Interviewer: The nanobody covers a helical stretch, a loop and a strand edge of its target, an AsnC family protein from Rhodobacterales.

The target sequence: MTCVFIQIRCAPGKTYQVADALSLKEVHSEMYSTSGDFDLLLKIYVPEGKDVGRYINELIGPIEGIQRTLTTLTFSAF

The starting nanobody: EVQLVESGGGLVQPGGSLRLSCTASGMSFDIYAMGWYRQAPGNQRELAATIYNDGDTEYADSVKGRFTISRDKNTVYLQMNSLKPEDTAVYYCHLDLLIRVYEYEHYWGQGTQVTVSS

How should we read what follows?

Designer: All structures and binding outcomes are computed, and none comes from an experiment. Numbering is sequential along each chain, with no antibody scheme. Each variant is compared with the baseline, the best design so far.

Interviewer: Is Phe29Tyr likely to hurt the interaction?

Designer: No, predicted binding stays about the same. Neither ring makes a lasting target contact from this CDR1 position. The baseline stands.

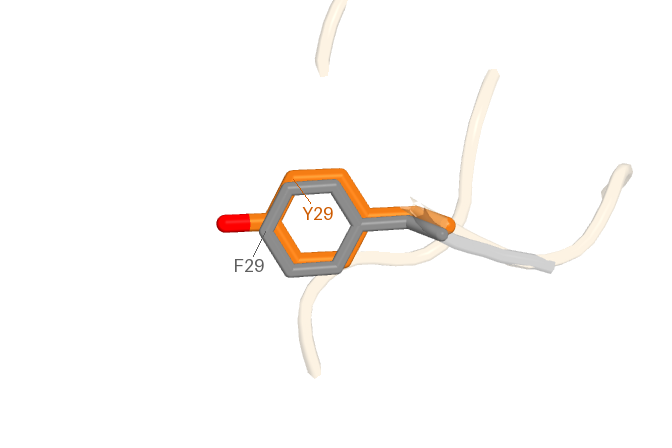
Phe29Tyr, with no target residue near enough to draw; close-ups show old side chains gray, new ones orange and target residues blue. Only one of the repeated predictions is pictured each time, with dashes for its possible hydrogen bonds; the discussion ignores those that don't recur across predictions.

Interviewer: With Tyr102Lys, should we expect an improvement?

Designer: No, expect a steep decline. In CDR3, Tyr102 lies against the target's Val52, Thr71 and Leu73 and forms a backbone hydrogen bond with Thr71. The lysine variant cannot be placed reliably, perhaps because a charge suits this largely nonpolar patch poorly.

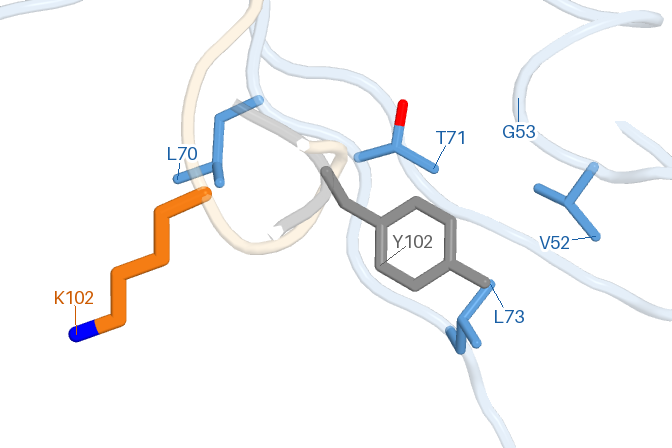
Tyr102Lys, overlaid on the baseline pose, by target Val52, Thr71 and Leu73.

Interviewer: After Glu58Ser/Tyr104His, does the nanobody bind more or less avidly?

Designer: More avidly, the predictions say, so this becomes the baseline. The binder's Glu58, in CDR2, sits near the target's own Glu58, and serine replaces that like-charge pairing with a hydrogen bond. CDR3's His104 keeps the tyrosine's backbone bond to target Thr69. Relieved repulsion is plausible, but neither mutation is tested alone.

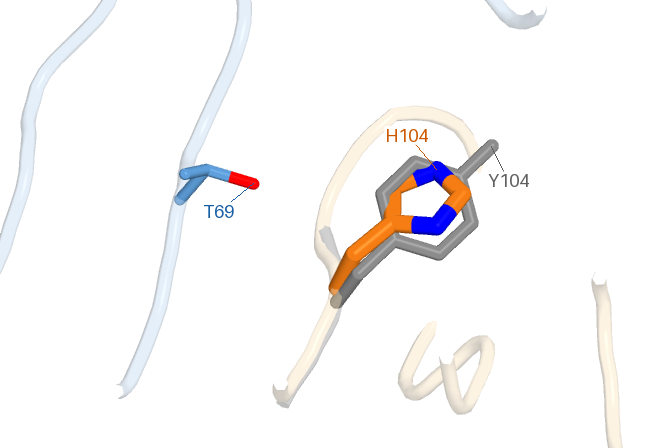
Tyr104His beside target Thr69.

Interviewer: Does Tyr52Ser/Ser58Ala make the binder less effective?

Designer: Yes, far less in the model. Tyr52 rests on the target's Arg54 and Asn57, and Ser58 bonds to target Glu58. Neither smaller replacement holds a contact, and the binder's Asp54 loses its salt bridge to Arg54. CDR2 seems to loosen its hold on the helix.

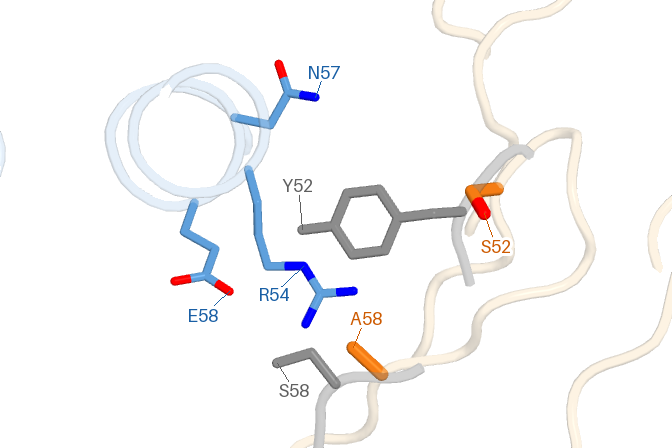
Tyr52Ser/Ser58Ala with target Arg54, Asn57 and Glu58.

Interviewer: True or false: Asp56Gly would outperform the baseline.

Designer: True, it is predicted to, and it carries forward. Glycine gives up a salt bridge and only grazes target Arg54, but the binder's Tyr52 gains a hydrogen bond to that arginine's backbone. Perhaps glycine lets CDR2 settle more comfortably.

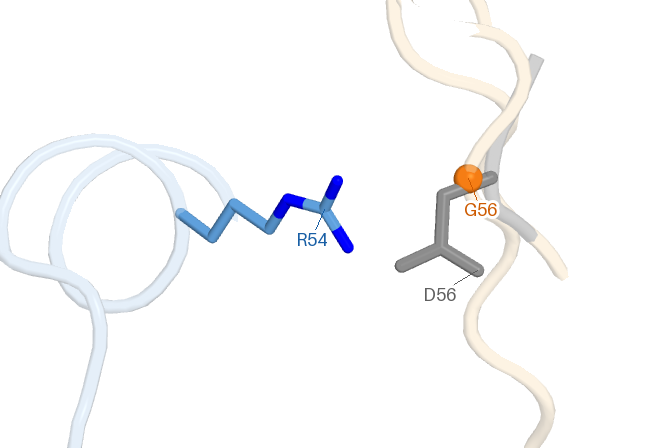
Asp56Gly near target Arg54.

Interviewer: With Asp96Tyr/His104Asn, does the binder become less sticky?

Designer: Yes, much less, as modelled. In CDR3, Tyr96 adds contacts with target Asn57 beyond the aspartate's hydrogen bond, and Asn104 keeps the backbone bond to target Thr69. However, the binder's Tyr32 leaves target Gly53, and Tyr52 loses its bonds to target Arg54 and Glu58. The bulky newcomer may displace its neighbors, though either mutation could be responsible.

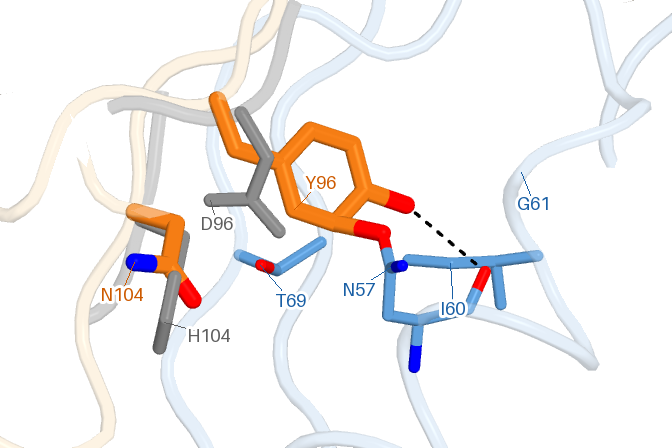
Asp96Tyr/His104Asn with target Asn57, Ile60, Gly61 and Thr69.

Interviewer: Is Tyr52Ser/His94Asn/Tyr102Ile likely to hurt?

Designer: Yes, predicted binding drops sharply, and no dependable pose emerges. The variant removes Tyr52 from the target's helix, Tyr102 from its strand and CDR3's His94 from its Gly61. The blame cannot be divided here.

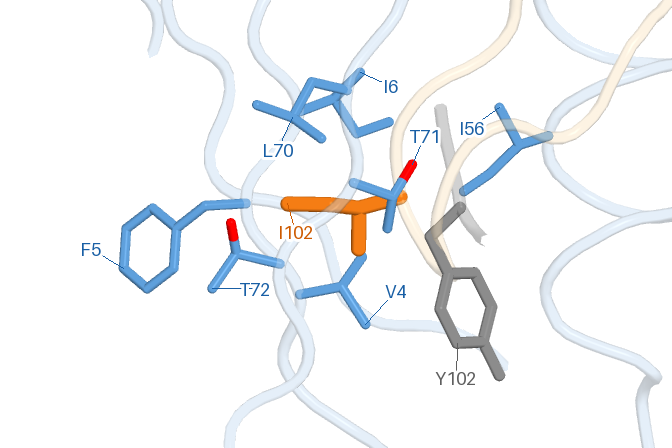
Tyr102Ile, overlaid on the baseline pose, near target Leu70, Thr71 and Thr72.

Interviewer: Should we expect Gly56Gln/Ile99Lys/His106Lys to improve things?

Designer: No, expect a decline. Gln56, like glycine, only brushes target Arg54. In CDR3, Lys99 puts a positive charge beside target Arg68, where isoleucine provides packing. His106 nestles among target Ile60 and Ile66 through Thr69, whereas lysine retains only Ile66 and the backbone bond to Gln67. Repulsion and poorer packing may both contribute.

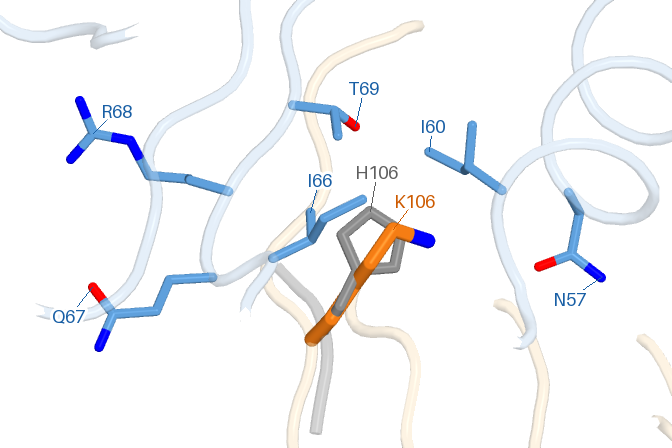
His106Lys among target Ile60, Ile66, Arg68 and Thr69.

Interviewer: After Tyr102Ile alone, is binding more or less avid?

Designer: Far less avid, by prediction. Isoleucine keeps the backbone bond to target Thr71 and touches Leu70, but loses Val52 and Leu73. Being nonpolar seems insufficient, as this short, branched side chain lacks the ring's reach.

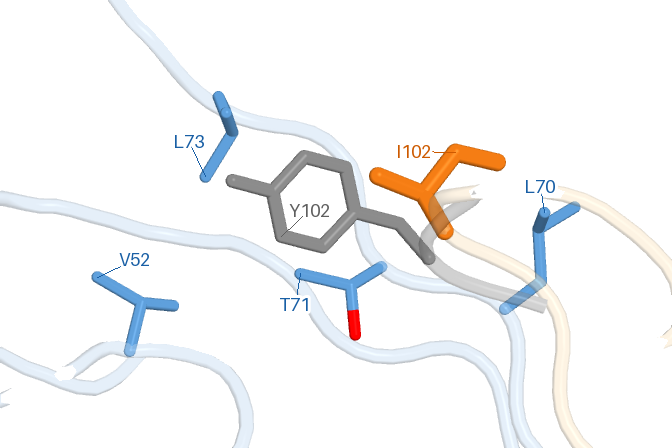
Tyr102Ile with target Val52, Leu70, Thr71 and Leu73.

Interviewer: Does Tyr32Leu/Ser58Asn/His106Met make the binder less effective?

Designer: Yes, the computed loss is large. In CDR1, Leu32 loses the tyrosine's contact with target Gly53. Asn58 still bonds to target Glu58, but Met106 gives up target Ile60 and the histidine's hydrogen bond to Thr69. Either missing ring could matter.

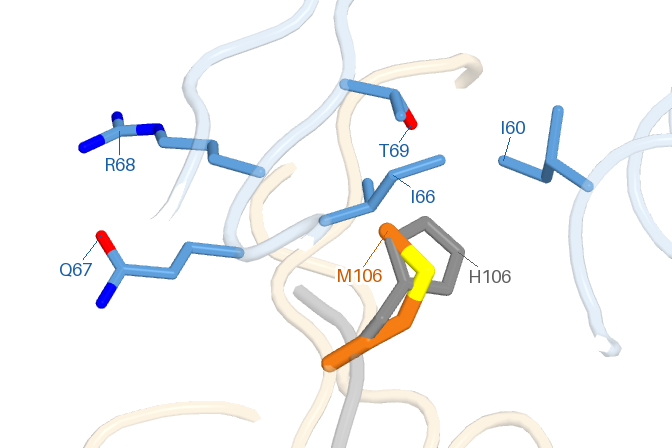
His106Met among target Ile60, Ile66, Arg68 and Thr69.

Interviewer: True or false: Asp96Asn/Ile99Val/His106Phe would outperform the baseline.

Designer: True, according to the predictions, and it is the new baseline. Asn96 still bonds to target Asn57, and Val99 still leans on Arg68. Phe106 loses the side-chain bond to target Thr69 but keeps the backbone bond to Gln67 and, unlike lysine or methionine, reaches Ile60 as well as Ile66. A nonpolar ring plausibly suits those isoleucines, although the three mutations share the credit.

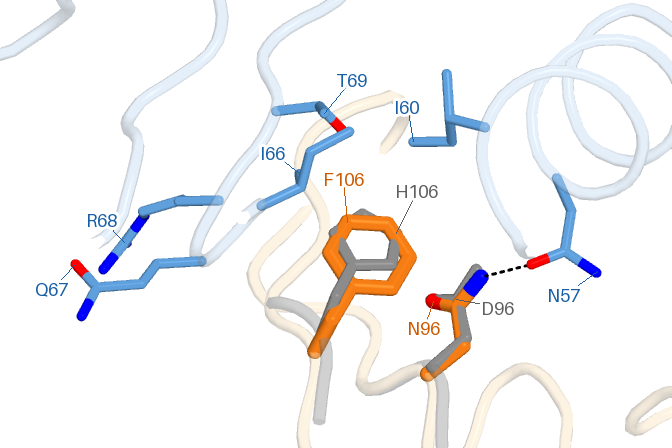
Asp96Asn and His106Phe with target Asn57, Ile60, Ile66 and Thr69.

Interviewer: With Ser58Tyr, does the binder become less sticky?

Designer: No, it is predicted to be about equally sticky. Serine now hardly reaches target Glu58. Tyrosine rests against it, and the binder's Tyr52 regains a bond to it, yet these extra contacts bring no clear benefit. Ser58 stays.

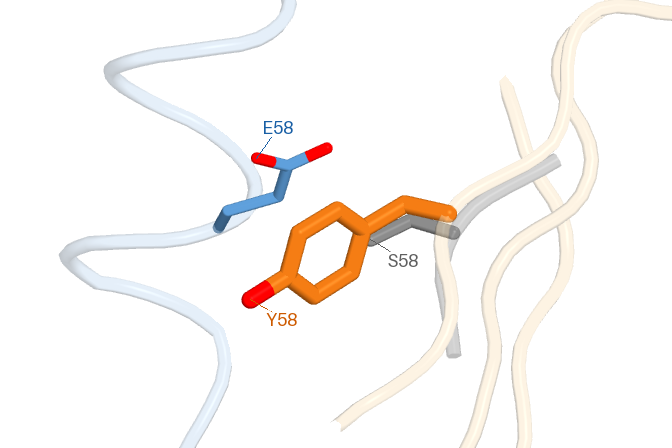
Ser58Tyr beside target Glu58.

Interviewer: Is Tyr52Glu/Asp54Tyr/Arg100Val likely to hurt?

Designer: Yes, severely, in the model. Glu52 forms a salt bridge with target Arg54 but abandons the ring's packing and its bond to Asn57. Tyr54 loses the aspartate's salt bridge, and the binder's Tyr32 also comes away. CDR3's position 100 has no lasting contact either way. Moving the charge apparently cannot make up for these losses.

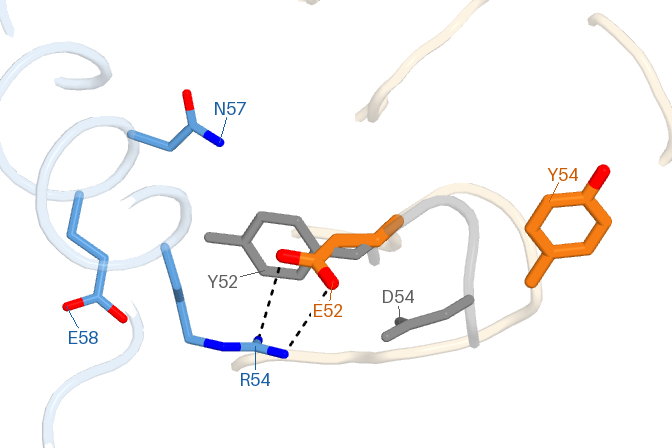
Tyr52Glu/Asp54Tyr with target Arg54, Asn57 and Glu58.

Interviewer: With Tyr32Phe, should we expect an improvement?

Designer: No, expect no meaningful change. Phenylalanine still covers target Gly53 but cannot hydrogen-bond to the backbone of Arg54, which suggests the hydroxyl is dispensable. The baseline keeps Tyr32.

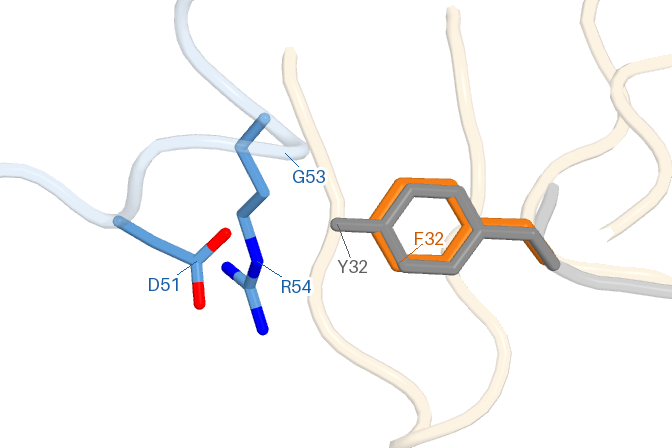
Tyr32Phe with target Asp51, Gly53 and Arg54.

Interviewer: After Asp54Tyr/Arg100Val/Glu105Thr, is binding more or less avid?

Designer: Much less avid, the model suggests. Two salt bridges disappear: Asp54's with target Arg54 and, in CDR3, Glu105's with target Arg68. Tyr54 only skims its arginine, Thr105 merely rests on the other, and Val100 stays out of contact. The lost charge pairs are a likely cause, though neither is isolated.

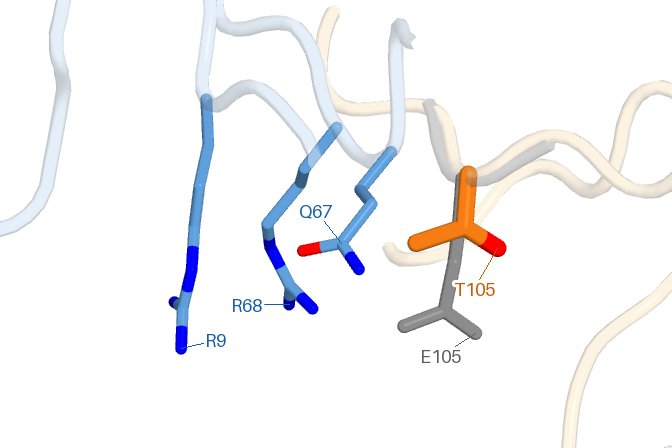
Glu105Thr with target Arg9, Gln67 and Arg68.

Interviewer: Does Thr50Gly/Tyr102Met/Glu103Arg make the binder less effective?

Designer: Yes, predicted binding is weaker. Gly50, in CDR2, gives up only a faint contact with target Asn57. Met102 preserves the tyrosine's contacts with target Thr71 and Leu73. Arg103 still touches target Leu70 but loses the glutamate's salt bridge to Arg68, and the binder's Glu105 loses its bridge too. Charge reversal is a reasonable suspect, but it is not tested separately.

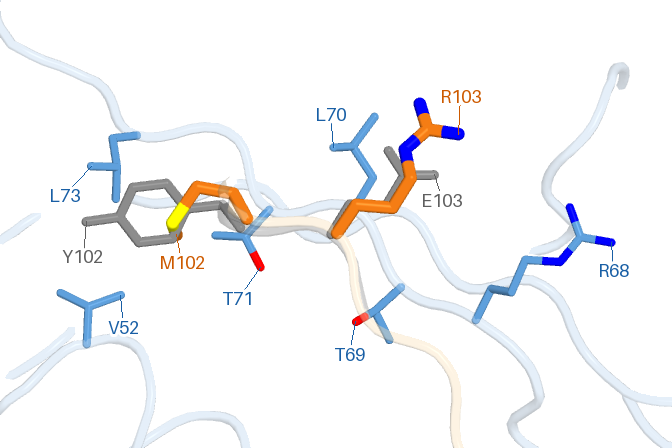
Tyr102Met/Glu103Arg with target Arg68, Leu70, Thr71 and Leu73.

Interviewer: Which design comes out best overall?

Designer: The one carrying Asp56Gly/Glu58Ser/Asp96Asn/Ile99Val/Tyr104His/His106Phe. It is predicted to bind far better than the starting nanobody, with a confidently modelled interface.

Its sequence: EVQLVESGGGLVQPGGSLRLSCTASGMSFDIYAMGWYRQAPGNQRELAATIYNDGGTSYADSVKGRFTISRDKNTVYLQMNSLKPEDTAVYYCHLNLLVRVYEHEFYWGQGTQVTVSS

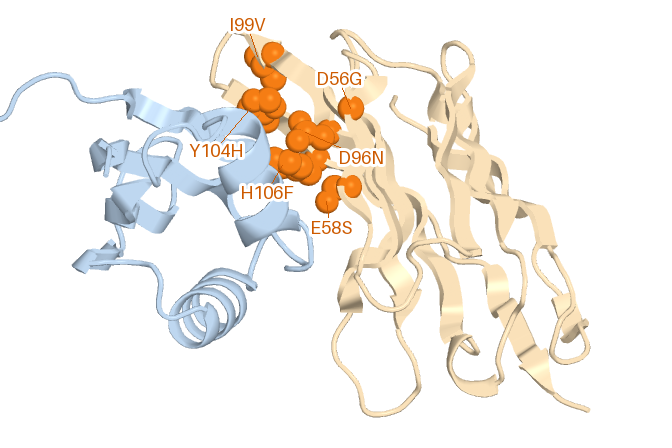
The final complex, with the target pale blue, the binder pale orange and side chains that differ from the start as orange spheres.

Interviewer: So what does this target want from a binder?

Designer: The predictions favor a CDR3 that pairs with the target's strand, through backbone bonds from binder positions 102, 104 and 106 to Thr71, Thr69 and Gln67. Position 102 does best with tyrosine reaching target Leu73, and 106 appears to want a ring against Ile60 and Ile66. Glu103 and Glu105 complement target Arg68, with nonpolar Val99 alongside.

On the helix, they favor aromatic rings at binder positions 32 and 52, Asp54 opposite target Arg54, glycine at 56, a neutral residue at 58 and a compact hydrogen-bonding residue at 96. Framework Tyr37 and Arg45 also touch the target, at Gly61, Pro62 and Glu64, but are never varied.

They disfavor lysine or isoleucine at 102 and, judging from combined mutations, positive charges near target Arg68, replacing Tyr52, and removing the acids at 54, 103 and 105.